# A helical minibinder against Kinase suppressor of Ras 2

Target, from Kinase suppressor of Ras 2: MEEAAVPAPGHPPPPPLLGPPPPPPPPPPPPPPPLSLQKALQQCELVQNMIDISISNLEGLRTKCATSNDLTQKEIRTLESKLVKYFSRQLSCKRKVALQERNDKLEGFPQLLHWFRIVNVRKEVMEEITPGQLNLEDLLEMTDEQVCMTVKKFGANQEECARLNASLSCLRSVHKSGAKVSSPSLPR

Starting binder, 93 residues: ESKLERALRILRRILKRFLKKEKNPEKKILFRQHIESADKLLKDVSASGSSSSSQISALKKIFYSAHFTADSEDDNFDEDLDTLLDAIYEAQQ

Co-folded model of the target and the binder:
């Protein structure tokens, strides 16, 4: 009456009309070890010191680039690669902290305006953004079109949008793969 | 061995690996100078038997300078960073 027919000998009911689904993907890797809020904050702050030093040096090298040679360009590429890994490390540190334990200080890493300096977005655009109004993680979750619409409200031009979108793609790739990507390259 | 001494030994191991892999002679000189600074700091910490915030800051400055110089294509880059960050955290407790 309400039960599916019990198959008789020689007449098992066929499987569903569609063929069997493909096998499920392999089980996910084990989760990373959890990290206390205090430890995550100290690690993000240590990485932030490396970011601060690296951005300062990157900007100095860019000033020299008007008279630059191939060596200066190689130094710029090396710093950009390290900076992508530092930002990815801060994102990984945050991910290891349980959501209910996170605080506003942890959520302040990584800093969007530091990413804009790496990508060479003009200071005028950065000055239009109120702290907390837009986060780097918000941009990482957007499509290229949404990113462009968002940052053009603050005065970004089309070249800055293109650089930003390419750089976000790079950061997403490095962060998704963890620390396995050697020498990630920021776009020019 | 104090937590700071352990962190300095880890830093020294990382610096020696950077030196071994580095092909640029100018960068090799910088790594040797960093190893020297870490060794002097390790001596001072071992002699005092205690750690201070200024010694932890000195360790961090050596690491920042060396990590800034190092080639990011090093396969151990992220493992070295994790290991040293843990050791510095423990030394600060």

The site is mostly helical. Target Leu46, Met50, Ile53 and Tyr86 offer hydrophobic surface, accompanied by polar side chains and the positive charges of Lys39, Lys82, Lys85 and Arg89. The binder meets it with helices 3 and 4 and the loop between them.

Every structure and binding effect described here is a computational prediction, not a measurement. Substituted residues are always the binder's.

## Trial 1: valine in place of Leu85, phenylalanine in place of Tyr89

On helix 4, Leu85 rests against target Gln43 and Leu46, and Tyr89 against target Gln38, Lys39 and Gln42. Swapped into the starting design, the pair leaves predicted binding about the same and is not kept. Both new residues retain those partners, suggesting that the tyrosine hydroxyl adds little.

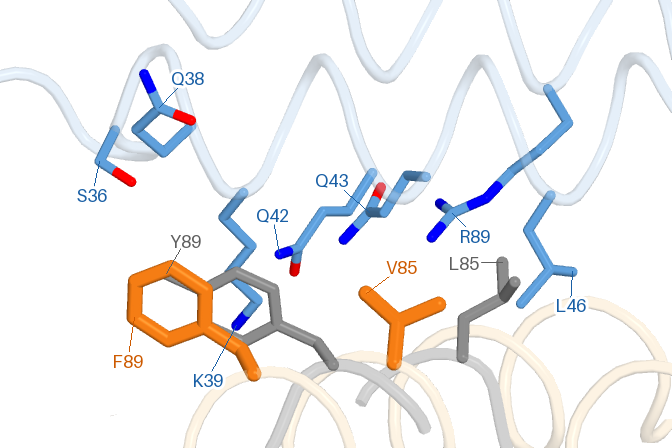
Valine at 85 and phenylalanine at 89 near target Gln42, Gln43 and Leu46, with old side chains gray, new ones orange and target residues blue. In every panel, a dashed line is a polar contact in that particular model; the text goes by what most predictions agree on, which may be fewer bonds.

## Trial 2: aspartate in place of Ala70, asparagine in place of Ser72

In the loop, Ala70 makes a backbone hydrogen bond with target Lys82, while Ser72 lies against that lysine and makes one with target Lys85. The mutant's predicted binding is diminished. The pose shifts, both loop bonds disappear, and binder Phe68 loses its contacts. This stretch may need small residues to approach closely.

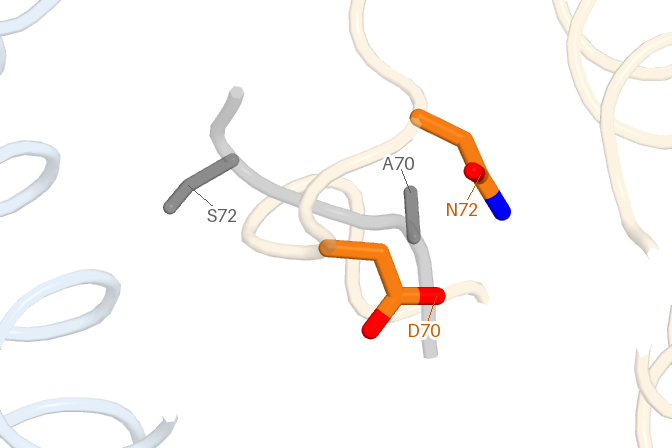
Aspartate at 70 and asparagine at 72, with the old binder laid onto the new pose.

## Trial 3: glycine in place of Phe63, asparagine in place of Asp82, valine in place of Ile88

Phe63, on helix 3, covers target Met50. On helix 4, Asp82 forms a salt bridge with target Arg89, and Ile88 grazes target Leu46. This binder falls far below the starting design in predicted binding. No reliable complex emerges; losing a ring and a charge pair together could explain that.

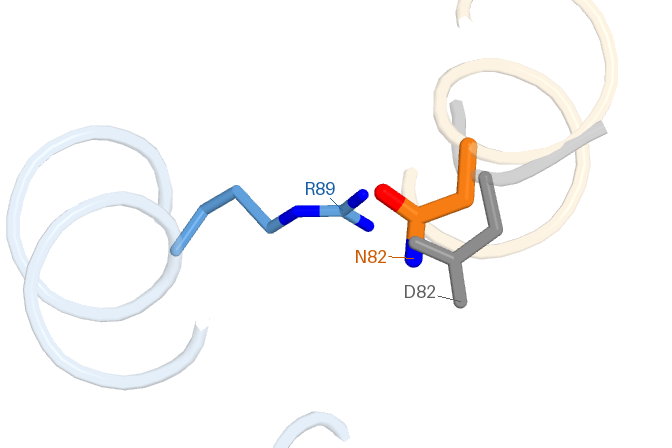
Asparagine at 82 near target Arg89, laid onto the earlier pose.

## Trial 4: tryptophan in place of His67, glutamine in place of Phe77

His67, on helix 3, touches target Met50 and hydrogen-bonds to target Tyr86. Phe77, on helix 4, lies against target Lys85 and Tyr86. These substitutions would seem to leave predicted affinity lower. Tryptophan keeps the hydrogen bond, but neither new residue packs against the tyrosine, and binder Tyr64 and Phe68 lose contacts. Tryptophan's bulk or the loss of the phenyl ring could be responsible.

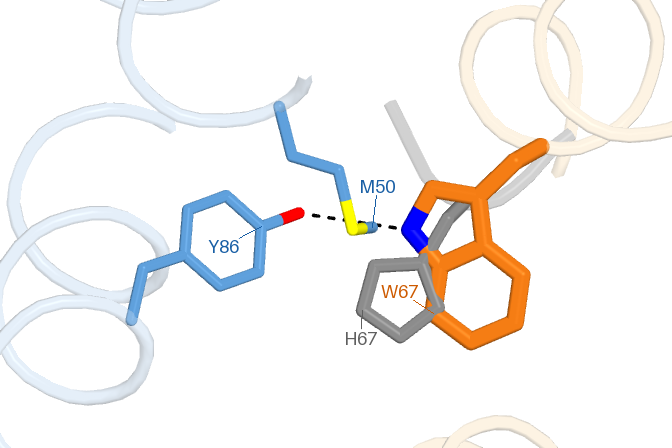
Tryptophan at 67 beside target Met50 and Tyr86.

## Trial 5: histidine in place of Lys60, tyrosine in place of Asp86

Lys60, on helix 3, leans on target Leu46. Asp86, on helix 4, pairs with target Lys39 and hydrogen-bonds to target Gln43. Together the changes severely impair predicted binding, and the pose becomes uncertain. Tyrosine cannot supply the salt bridge, although histidine may also fit poorly.

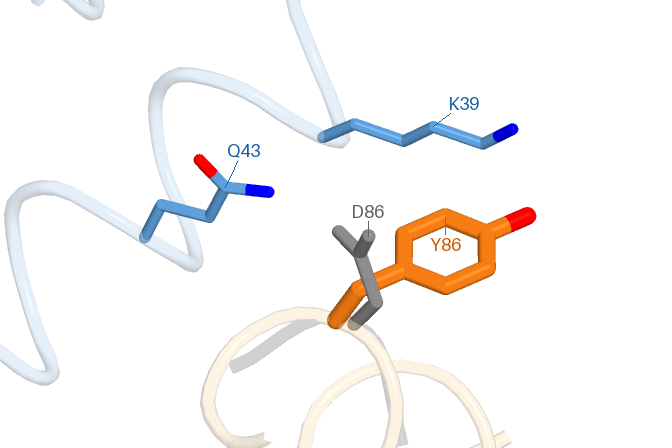
Tyrosine at 86 near target Lys39 and Gln43.

## Trial 6: serine in place of Thr69, methionine in place of Leu85, glutamate in place of Ile88

Thr69, on helix 3, only brushes target Lys82, while Leu85 and Ile88 sit by target Leu46. Computed binding is greatly diminished. There is no dependable pose to inspect, but a carboxylate beside that leucine is a plausible liability.

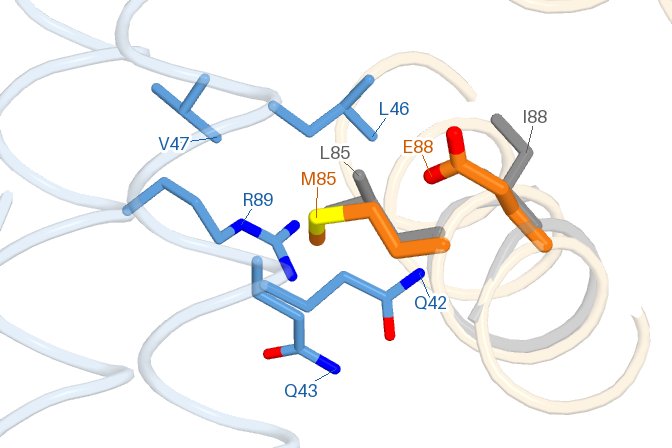
Methionine at 85 and glutamate at 88 around target Gln43 and Leu46.

## Trial 7: tyrosine in place of Lys60, valine in place of Leu85, lysine in place of Tyr89

Lys60 and Leu85 share target Leu46, and Tyr89 lies along target Lys39. The variant is predicted to bind far less well than the starting design, with no settled pose. Valine was tolerated in trial 1, so suspicion falls on the bulky ring at 60 or the positive charge facing target Lys39.

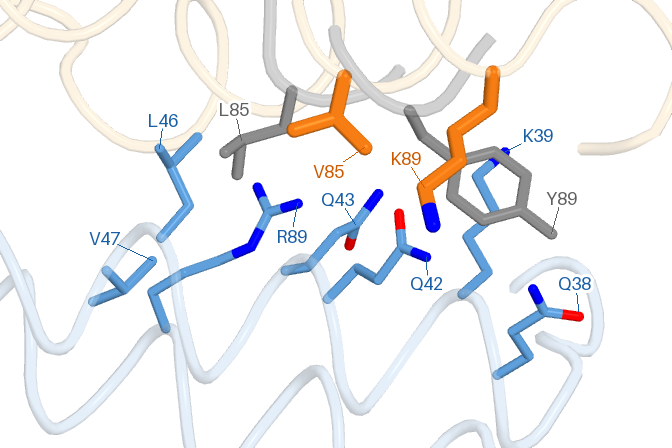
Valine at 85 and lysine at 89 near target Lys39 and Leu46, laid onto the earlier pose.

## Trial 8: aspartate in place of Phe68, leucine in place of Glu73

Phe68, on helix 3, contacts target Asn57 and Leu79, with a backbone hydrogen bond to target Lys82. Glu73, in the loop, hardly reaches target Ser183. Predicted affinity comes out higher, making this the best design so far, and both substitutions carry forward.

Asp68 keeps the backbone bond, meets target Ile53 and hydrogen-bonds to target Asn57. Leu73 settles against target Lys85 and Tyr86, though binder Ser72 loses its backbone bond. A polar partner for the asparagine and added hydrophobic contact could both contribute.

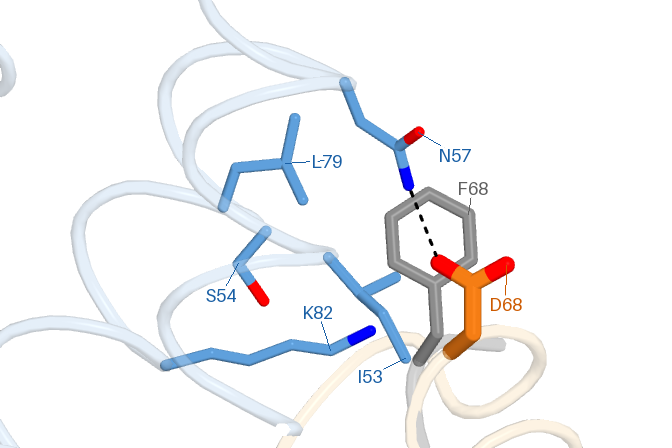
Aspartate at 68 among target Ile53, Asn57 and Lys82.

## Trial 9: glutamine in place of Ser72, methionine in place of Asp75, glutamine in place of Leu81

Loop residues Ser72 and Asp75 now skim target Ser183 and Ser182, respectively, and Leu81, on helix 4, touches target Arg89. Swapped into the best design so far, the three sharply impair predicted binding. Gln81 still reaches the arginine, but the pose moves and binder His67 and Asp68 lose their backbone bonds to target Lys82. As in trial 2, a larger residue at 72 accompanies a shift, though an amide near target Met50 may also be costly.

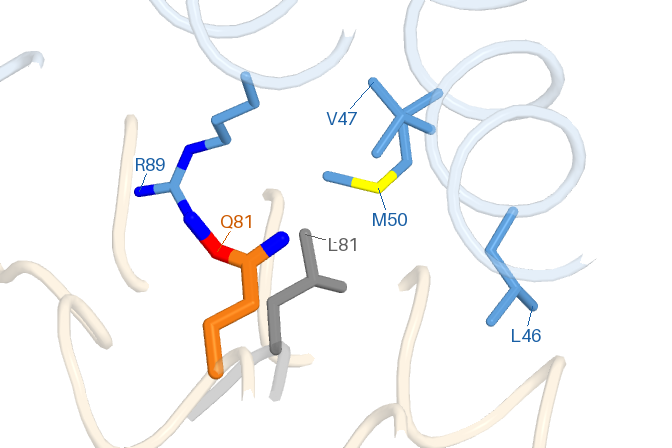
Glutamine at 81 near target Met50 and Arg89.

## Trial 10: glutamate in place of Phe63, asparagine in place of Asp78

Phe63 covers target Met50, while Asp78, on helix 4, has only glancing contact with target Arg89 and Ala179. The mutant's modelled binding is much diminished, and it finds no convincing pose. Like glycine, glutamate is probably poor cover for methionine, but removing the charge at 78 may matter too.

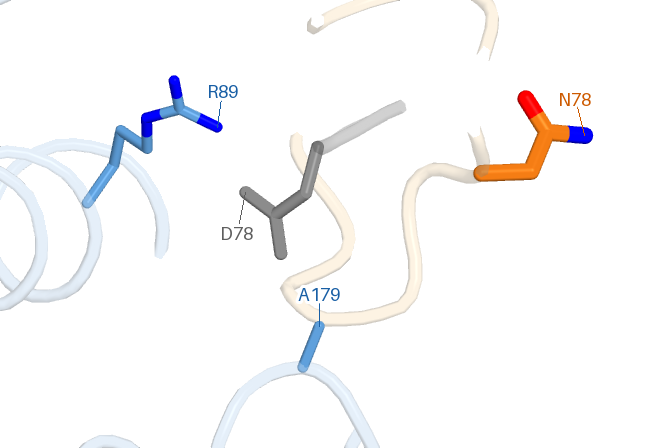
Asparagine at 78 near target Arg89 and Ala179, laid onto the earlier pose.

## Trial 11: phenylalanine in place of Tyr64, tyrosine in place of Phe77, asparagine in place of Leu81

Tyr64, on helix 3, spans target Leu46, Asn49, Met50 and Ile53, hydrogen-bonding to the asparagine. Phe77 touches target Tyr86, and Leu81 target Arg89. This binder badly underperforms the best design so far in predicted binding. Its placement is unresolved; the missing hydroxyl at 64 and another amide at 81 are possible causes.

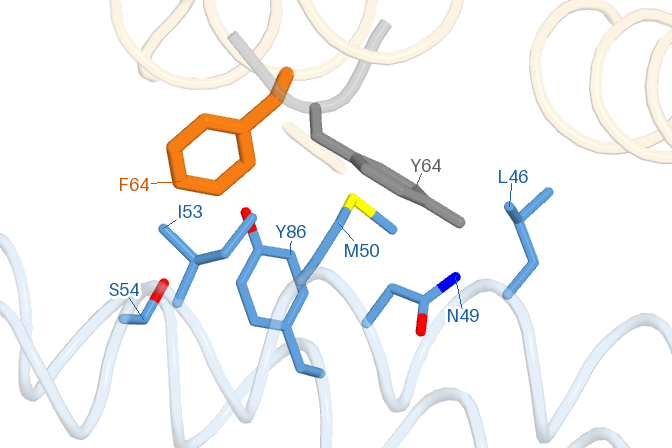
Phenylalanine at 64 beside target Leu46, Asn49, Met50 and Ile53.

## Trial 12: aspartate in place of Asn24, glutamine in place of Leu30, phenylalanine in place of His67

Asn24, in a loop, and Leu30, on helix 2, make no lasting target contact. His67 lies on target Met50, with a backbone hydrogen bond to target Lys82. Predicted affinity ends up much higher, and all three substitutions pass into the new best design so far.

Phe67 keeps histidine's contacts, while Asp24 and Gln30 stay off the target. Binder Ser72 regains its backbone bond, and binder Leu85 adds target Val47 and Arg89. A nonpolar ring smaller than tryptophan may suit the methionine, but the contacts do not fully explain so large a gain.

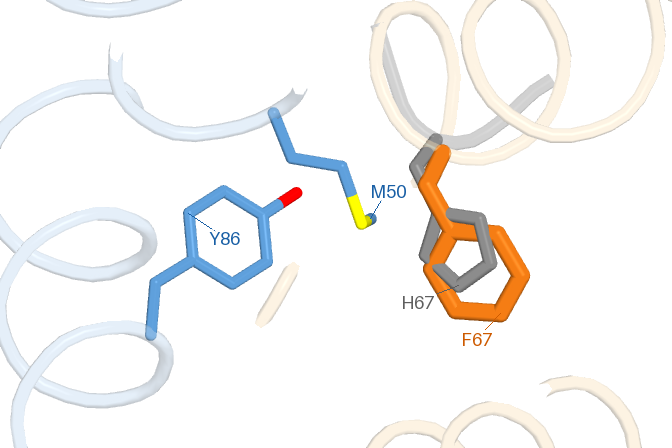
Phenylalanine at 67 beside target Met50 and Tyr86.

## Trial 13: isoleucine in place of Phe63, glycine in place of Leu73, tryptophan in place of Asp78

Phe63 sits on target Met50, Leu73 now just grazes target Ser81, and Asp78 forms a salt bridge with target Lys85. Introduced into the best design so far, the changes greatly weaken predicted binding. Trp78 lies against target Lys85 and Tyr86 but cannot pair charges, and neither Ile63 nor binder Phe67 holds target Met50. Hydrophobicity alone may not suffice at 63.

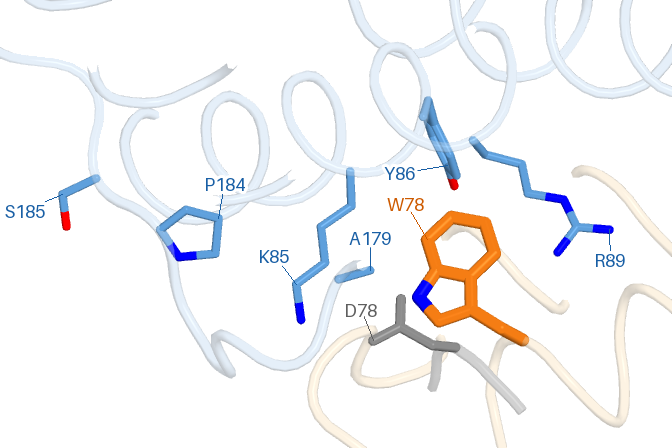
Tryptophan at 78 near target Lys85 and Tyr86.

## Trial 14: valine in place of Leu73, asparagine in place of Ile88

Leu73 lightly touches target Ser81, and Ile88 now rests on target Leu46. Computed binding is far lower, with no trustworthy pose. Asparagine is probably a poor neighbour for the leucine, and branched valine might also disturb the loop.

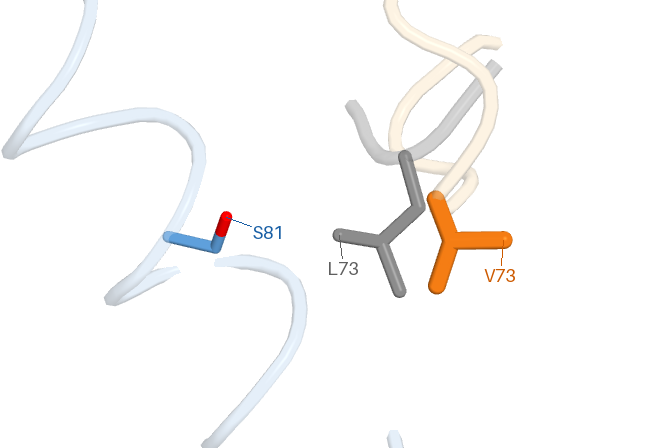
Valine at 73 near target Ser81, laid onto the earlier pose.

## Trial 15: valine in place of Leu85, glutamate in place of Gln92

Leu85 now reaches target Gln43, Leu46, Val47 and Arg89. Gln92, on helix 4, hydrogen-bonds to target Gln42. This variant trails the best design so far in predicted binding. Glu92 keeps the bond, but Val85 loses target Val47 and Arg89. Leucine lacked those contacts in trial 1, which may explain why shortening it was tolerated then.

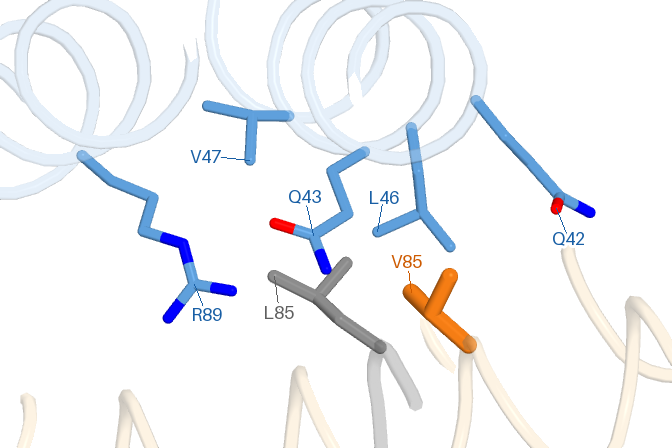
Valine at 85 near target Gln43, Leu46, Val47 and Arg89.

## What this target wants from a binder

The overall best design comes from trial 12. It carries Asp24, Gln30, Phe67, Asp68 and Leu73, and is predicted to bind far better than the start, with a confidently modelled interface.

Final binder: ESKLERALRILRRILKRFLKKEKDPEKKIQFRQHIESADKLLKDVSASGSSSSSQISALKKIFYSAFDTADSLDDNFDEDLDTLLDAIYEAQQ

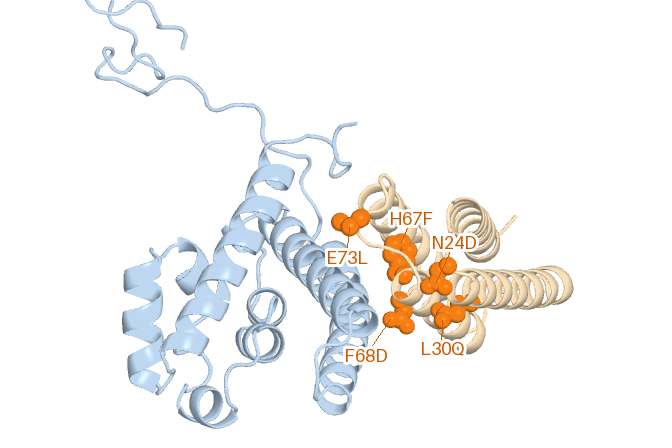
The final complex, with the target pale blue, the binder pale orange and substituted side chains as orange spheres.

Because substitutions always came in groups, individual preferences are inferences. The predictions favor binder rings around target Met50: Phe63, Phe67 and Tyr64, whose hydroxyl can bond to target Asn49. They also favor hydrophobic binder residues nearby, with Phe77 and Leu81 against target Tyr86, and Leu85 and Ile88 joining the long side chain of Lys60 against target Leu46. At 89, either tyrosine or phenylalanine appears acceptable.

Around this core, the models favor binder aspartates: Asp68 for target Asn57, Asp78 for target Lys85, Asp82 for target Arg89 and Asp86 for target Lys39. In the binder's loop, small Ala70 and Ser72 support backbone bonds with target Lys82 and Lys85, and Leu73 is worth retaining.

The predictions argue against removing the ring at binder position 63, placing polar residues at 81 or 88, enlarging 70 or 72, or giving up the acids that face the target's positive charges.